# Reshaping a minibinder's interface with ribosome-binding factor A

The starting design was a helical minibinder of 66 residues, set against ribosome-binding factor A from the Parcubacteria group. Every structure and binding effect described here was computed, and none was measured.

Target sequence: MTQRTDQLNSLLQQTLNEIFIREIEFPRDSLATITRVEVTPDLSWCTVWLSILPISKQGSTLKKVSSQQKKMQHLLNKTLHIRKVPKLKFEIDDTELKSRIIERELEKI

Starting binder sequence: SELTVDELAAEFARFFSRLKRRLRSPDATEQDVQAYRGALRNLRRVLARDLIGDERFIDRVFAAIQ

The predicted pose of the binder on its target:
């Protein structure tokens, strides 16, 4: 990852965090956190990885956030004053799920 | 199918502990800082607006945060 893309990733994550807290609706009793942002080198796409708790609500919460993608995209375009603003897509960061699976396997020994 | 309060608190506590440990790593990035800050701000929303208000949940999660 180049220094320019690192700087852009940081700007995007900071801006998206503000949009998340101020403008986005989530299902009750769910926590959605942006854990990583990665822009493609051609600046076409920005992948936003979401860690969602509780794990049982990952599907419904991802659906709720994704349904607001156009709203987030609009606010991002309005807030950032750069030549090309990448298009957003959302993915699950499954680190907590993988850690829990590993823990359960270790308990069986 | 539904998590108990204890199970839910454990999931949240593990998540916040992991993010906090990530910040102490020598290879921590600005994205790690923003993830932790974002998680704390969104937890405030959950505690203020949503119904995970059980005192044991709050105490356990806050212990992980300090």
């Amino acid at each position: 990852m180049t220094q320019r893309t690192d700087q852009l990733n940081s700007l995007l994550q900071q801006t998206l965090n503000e949009i998340f807290i101020r403008e986005i609706e989530f299902p009750r009793d769910s926590l959605a956190t942006i854990t990583r942002v990665e822009v493609t080198p051609d600046l076409s796409w920005c992948t936003v990885w979401l860690s969602i708790l509780p794990i049982s609500k990952q599907g419904s919460t991802l659906k709720k956030v994704s349904s607001q993608q156009k709203k987030m995209q609009h606010l991002l375009n309005k807030t950032l004053h750069i030549r090309k603003v990448p298009k957003l897509k959302f993915e699950i960061d499954d680190t907590e799920l993988k850690s829990r699976i590993i823990e359960r396997e270790l308990e069986k020994i | 199918s539904e998590l108990t309060v204890d199970e839910l608190a454990a999931e949240f506590a593990r998540f916040f502990s992991r993010l906090k440990r990530r910040l102490r790593s020598p290879d921590a990035t600005e994205q790690d800082v923003q993830a932790y800050r974002g998680a704390l701000r969104n937890l405030r929303r959950v505690l203020a607006r949503d119904l995970i208000g059980d005192e044991r949940f709050i105490d356990r999660v806050f212990a992980a945060i300090q």

Two binder helices formed most of the interface. On helix 1, F12, F15 and F16 lay over a patch made of the target's L31, T33 and L53, while R14 and R18 formed salt bridges with the target's E103 and E96. Helix 2 ran from the target's Q13 and N17, past its I21 and F26, to the loop holding its R28 and D29.

Each mutant was compared with the parent, meaning the best design up to that point. Residues belong to the binder unless marked as the target's.

## The edges of the binding face

R14D and L51Y, applied together, were predicted to be binding-neutral, and the parent was kept. R14 had paired with the target's E103 but also sat near the like-charged target R100, so losing both attraction and repulsion may have roughly balanced out. Y51 hydrogen-bonded to the target's D29 and rested against it, where L51 had bonded through its backbone.

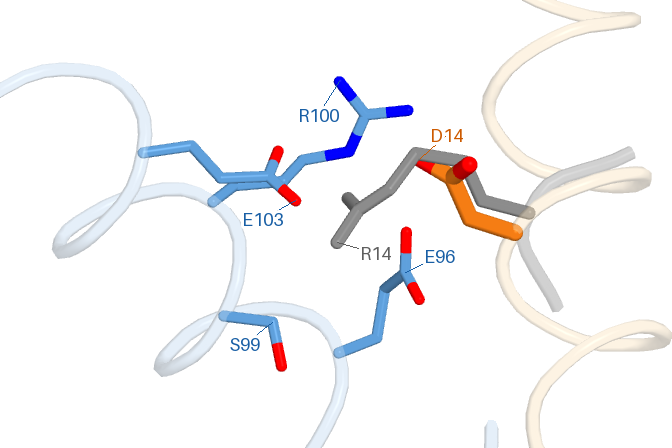
R14D near the target's E96, R100 and E103, with the old side chain gray, the new one orange and target residues blue. Only one of the repeated predictions is pictured each time, with dashes for its possible hydrogen bonds; the discussion ignores those that don't recur across predictions.

L8F weakened the predicted affinity and was dropped. The larger ring kept leucine's contact with the target's P54 and also reached the target's D29, while I52 lost its packing against that aspartate. The ring may have crowded this corner, so reaching further brought no benefit.

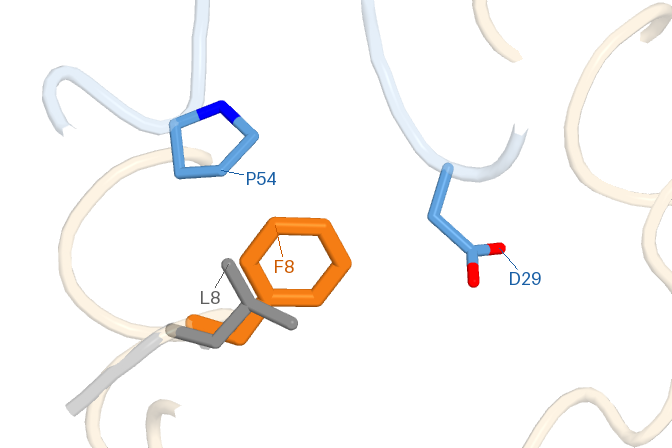
L8F beside the target's D29 and P54.

## Helix 2 and the target's Q13 region

With Q34E, N42D and L51Y, the modelled association was strongly disfavored relative to the parent, and no reliable binding arrangement emerged. Q34 had leaned against the target's Q13, and N42 had hydrogen-bonded to the backbone of the target's A32. Since L51Y had been tolerated earlier, suspicion fell on the new acids, which would be costly to shield from water.

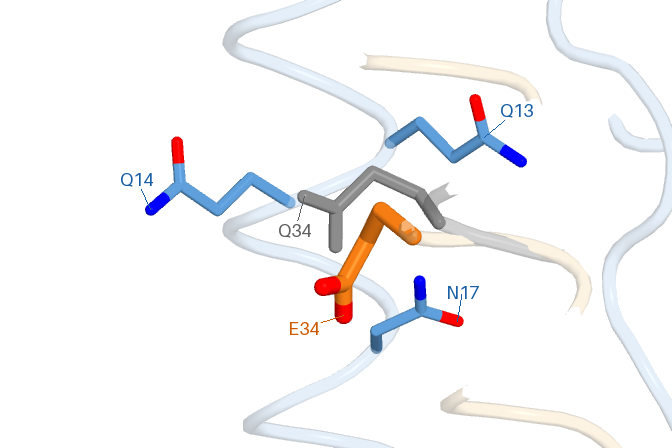
Q34E laid onto the parent's pose, near the target's Q13, Q14 and N17.

The verdict on Q34L with L51G was a predicted stabilization of binding, and this mutant became the parent. L34 kept the backbone hydrogen bond to the target's N17 and spread its packing from the target's Q13 to include S10 and Q14. Leucine plausibly suited the carbon-rich stems of those polar residues. G51 gave up its target contact, and the two edits' contributions could not be separated.

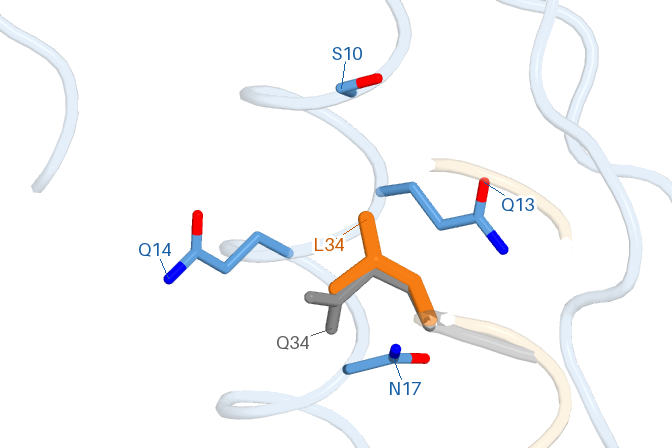
Q34L among the target's S10, Q13, Q14 and N17.

For L8A, Q31R and I52W together, the computed result was a large loss of binding relative to the parent. A8 no longer reached the target's P54, although W52 now did. R31 gained a salt bridge with the target's E38, but lost glutamine's hydrogen bonds to the target's Q13 and V37 and brought positive charge beside the target's R36. The new bridge may not have repaid those costs.

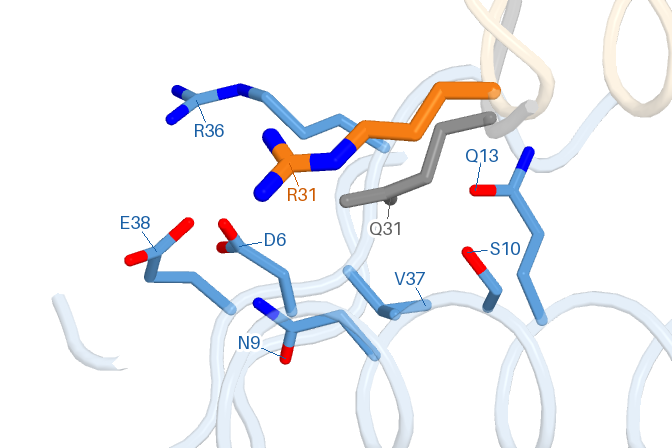
Q31R near the target's Q13, R36, V37 and E38.

## Charged positions and the rim of the L31 patch

The mutant carrying R14K and E30D was expected to bind on par with the parent, which stayed in place. Lysine preserved the salt bridge to the target's E103, while the shorter D30 only grazed the target's S10. Both edits conserved charge and seemed to matter little.

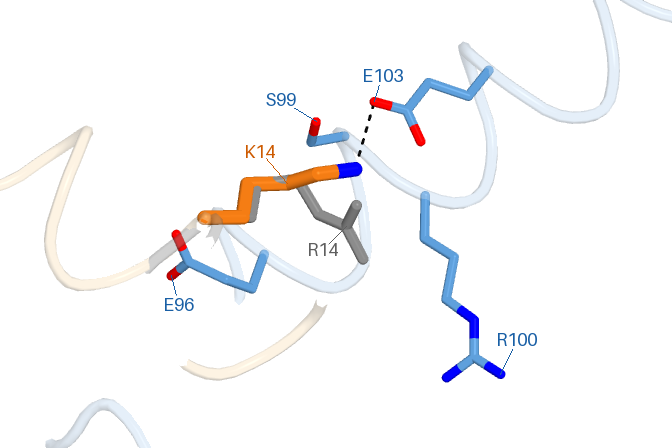
R14K near the target's E96, R100 and E103.

Applied to the parent, V46F was also neutral for predicted binding and was not kept. Phenylalanine pressed against the target's D29, S30 and L31, which valine had only brushed. However, F15 and F16 both lost contact with the target's L31, suggesting that the ring had redistributed packing without improving it.

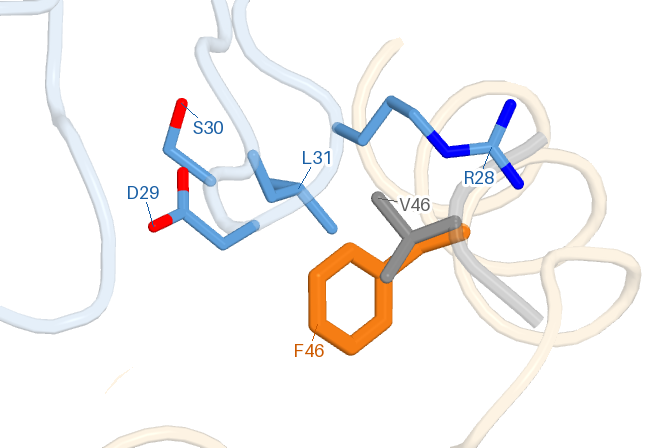
V46F against the target's D29, S30 and L31.

L8A with R45H lowered the modelled affinity, and both were discarded. In this parent, R45 had hydrogen-bonded to the backbone of the target's F20 and I21 and lain against its I21 and F26. The shorter histidine kept only the I21 contact. A8 again lost the target's P54, so either shortening could have been responsible.

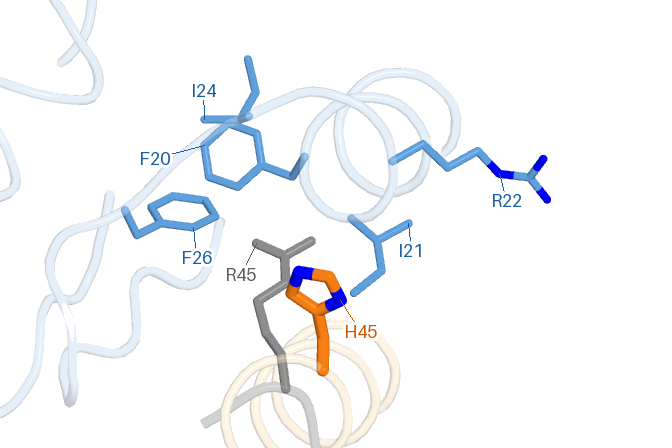
R45H near the target's F20, I21 and F26.

## The target's strands and the middle of helix 2

For the binder carrying L3F, F15L and A39S, the predicted association matched the parent's, and the edits were left behind. F3 made no lasting target contact. L15 held the target's S51 and L53 but let go of its L31, T33 and E96. S39 added a hydrogen bond to the target's T33, and L19 reached the target's T35, which may have offset the smaller side chain at position 15.

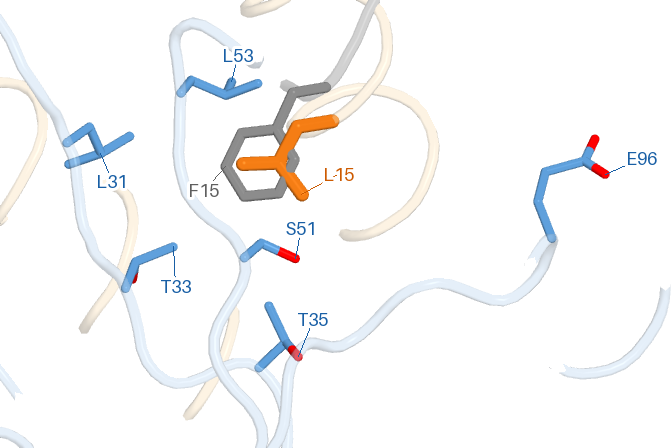
F15L over the target's L31, T33, S51 and L53.

E2P, G38Q and N42Q together were predicted to stabilize binding, and all three entered the parent. Position 2 made no lasting target contact before or after. Where glycine had scarcely met the target's N17, Q38 lay against it and hydrogen-bonded to its backbone.

Q42 kept asparagine's hydrogen bond to the backbone of the target's A32 and its contact with the target's L31, and now also nestled against the target's F20, I21, F26 and T33. An extra methylene apparently let it fill a largely hydrophobic hollow while keeping its amide paired. The glutamines offered the likeliest explanation, though neither was tested alone.

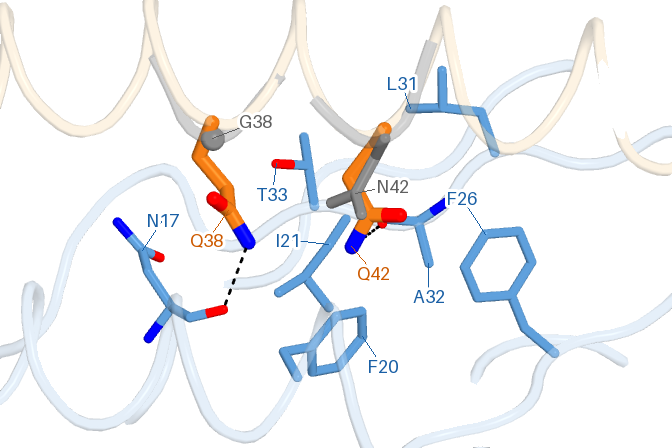
N42Q and G38Q with the target's N17, F20, I21, F26, L31, A32 and T33.

The computed result for A35V with I52M was a loss of binding, so the parent stood. Both residues kept their partners, the target's T35 and D29 respectively, while Q31 and E30 lost their packing against the target's Q13 and S10. Branched valine may have nudged helix 2 away, but the contacts did not settle the cause.

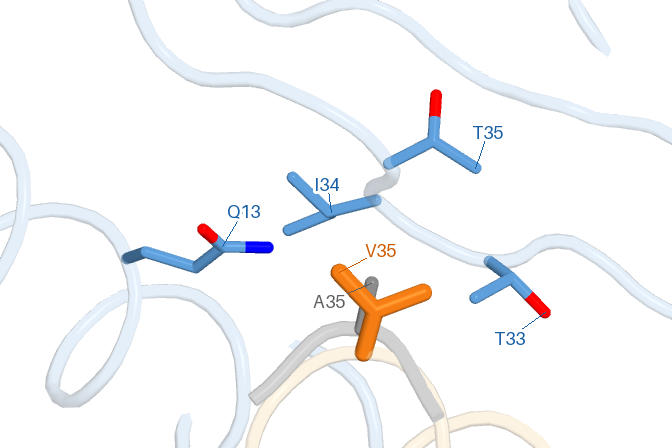
A35V near the target's Q13, T33 and T35.

## Polar and nonpolar contacts along both helices

The mutant with R18Y, E30Q and L34Q was expected to bind more weakly than the parent and was set aside. Y18 lay against the target's T95 and E96 but could not retain arginine's salt bridge, and Q30 drew back from the target's S10. Q34 gained hydrogen bonds to the target's S10 and Q14. Such bonds often just replace ones made with water, which fitted the earlier gain when leucine arrived here.

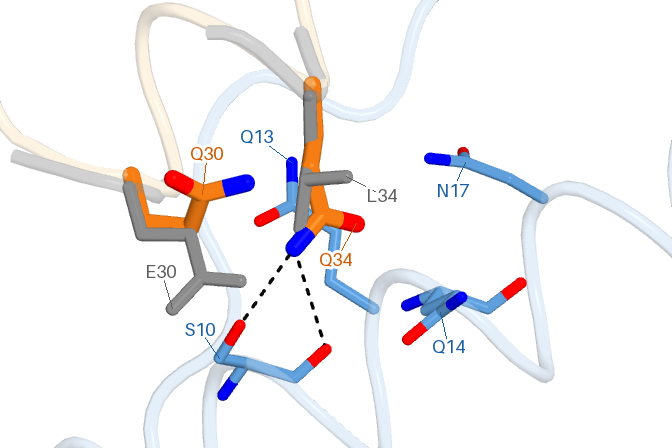
L34Q and E30Q beside the target's S10, Q13 and Q14.

Applied together, E30N, L34D and Q42Y strongly disfavored predicted binding, leaving no dependable model of the complex. Aspartate put a charge where leucine had covered the target's Q13 and Q14, and tyrosine may have been too bulky for the hollow that Q42 filled. Neither could be blamed individually, and the parent was retained.

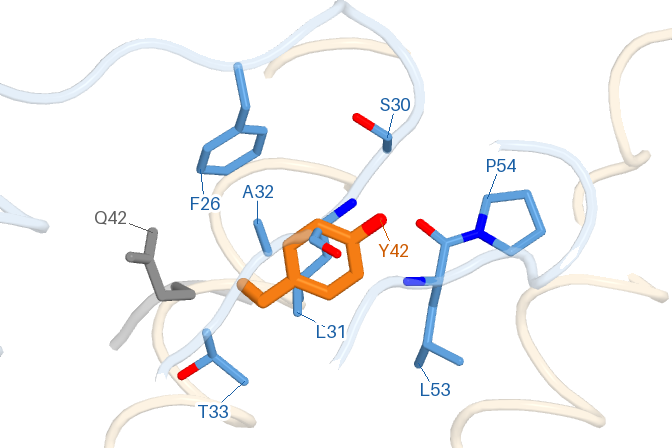
Q42Y laid onto the parent's pose, near the target's F26, L31, A32 and T33.

E11F with A39H sharply weakened the predicted affinity and likewise gave no credible pose. E11 had hydrogen-bonded to the backbone of the target's I55, which a phenylalanine side chain cannot do. A39 had sat near the target's L31 and T33, where serine had been tolerated but a histidine ring may have lacked room.

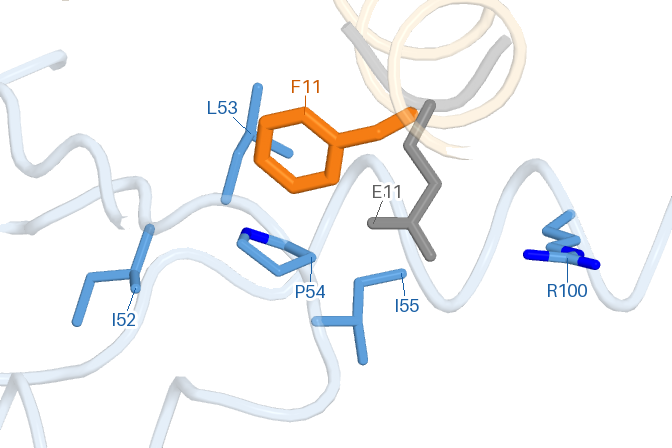
E11F laid onto the parent's pose, near the target's P54, I55 and R100.

With F16L, A39G and D50Y, the modelled association fell far below the parent's, and the binder's placement was uncertain. D50Y removed the acid that had formed a salt bridge with the target's R28, and put a hydrogen bond to the target's D29 backbone at risk. F16 and A39 had touched the target only lightly, but shrinking them might have loosened the fold, particularly as glycine destabilizes helices.

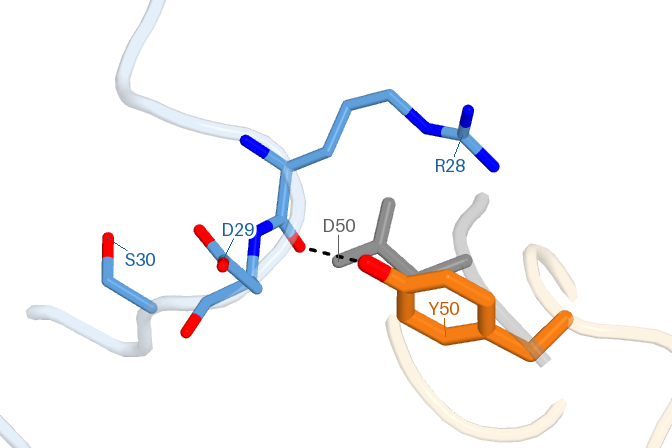
D50Y near the target's R28, D29 and S30.

## Helix 3 and the strand face

E55P was predicted to stabilize binding and was carried into the parent. Neither residue made a lasting target contact. Elsewhere, R14 regained its salt bridge with the target's E103, and I52 left the target's D29. Proline may have stiffened the start of helix 3, but the contacts did not explain the gain.

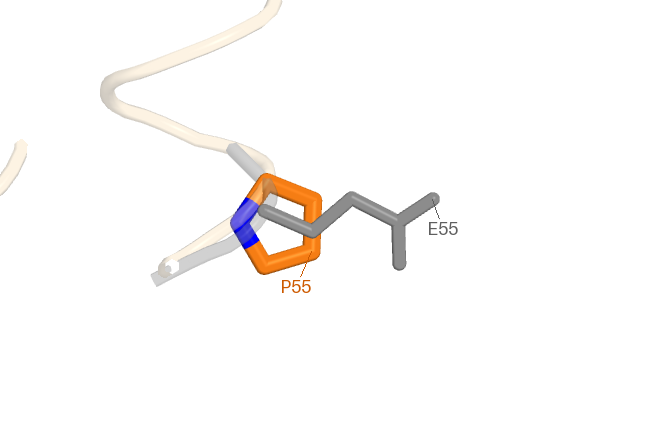
E55P, with no target residue close enough to be drawn.

For F15H, the computed result was a large loss of binding, and the edit was rejected. F15 had covered the target's T33, T35, S51 and L53. Histidine hydrogen-bonded to T33 but kept only L53 as a packing partner, and Q42 lost the target's F20 and F26. Given that leucine had been tolerated alongside other edits, this site seemed to need nonpolar character more than a ring.

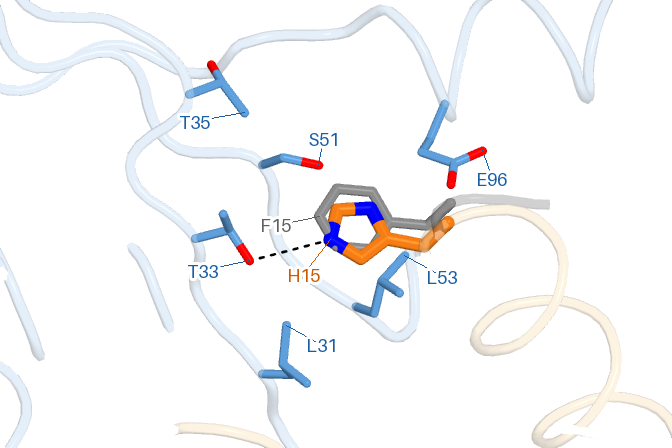
F15H over the target's T33, T35, S51 and L53.

## What this target wants from a binder

The best design carried E2P, Q34L, G38Q, N42Q, L51G and E55P. It was predicted to bind far better than the starting design, with a confidently modelled interface.

Final binder sequence: SPLTVDELAAEFARFFSRLKRRLRSPDATEQDVLAYRQALRQLRRVLARDGIGDPRFIDRVFAAIQ

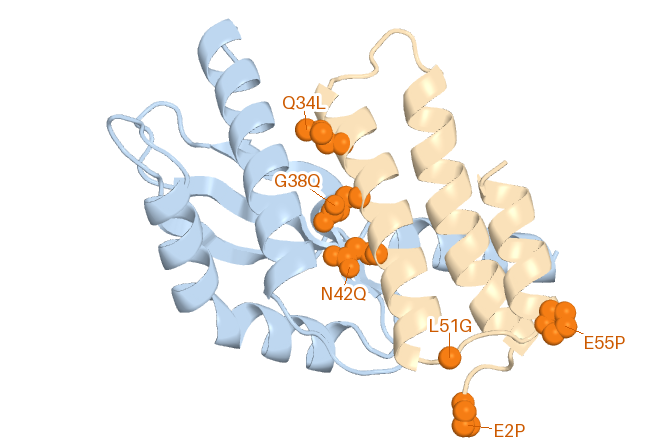
The final complex, with the target pale blue, the binder pale orange and side chains that differ from the start as orange spheres.

The predictions favored a nonpolar side chain at position 15 over the target's strands, and leucine at position 8 against the target's P54. On helix 2, they favored leucine at 34 over the target's Q13 and Q14, and glutamines at 38 and 42, which combined packing with hydrogen bonds to the target's backbone. Positions 35 and 39 appeared to suit small residues, and proline at 55 helped from outside the interface.

Around this center, the favored designs kept E11, Q31 and R45 for hydrogen bonds to the target's backbone, and R18 and D50 for salt bridges with the target's E96 and R28. Most of these preferences were inferred from combined edits. Positions 14, 46 and 51 were more forgiving.

The predictions argued against histidine at 15, phenylalanine at 8 and, less directly, acids at 34 or 42 and rings at 39 or 42. An added hydrogen bond or salt bridge did not ensure a predicted gain, especially when close packing was lost with it.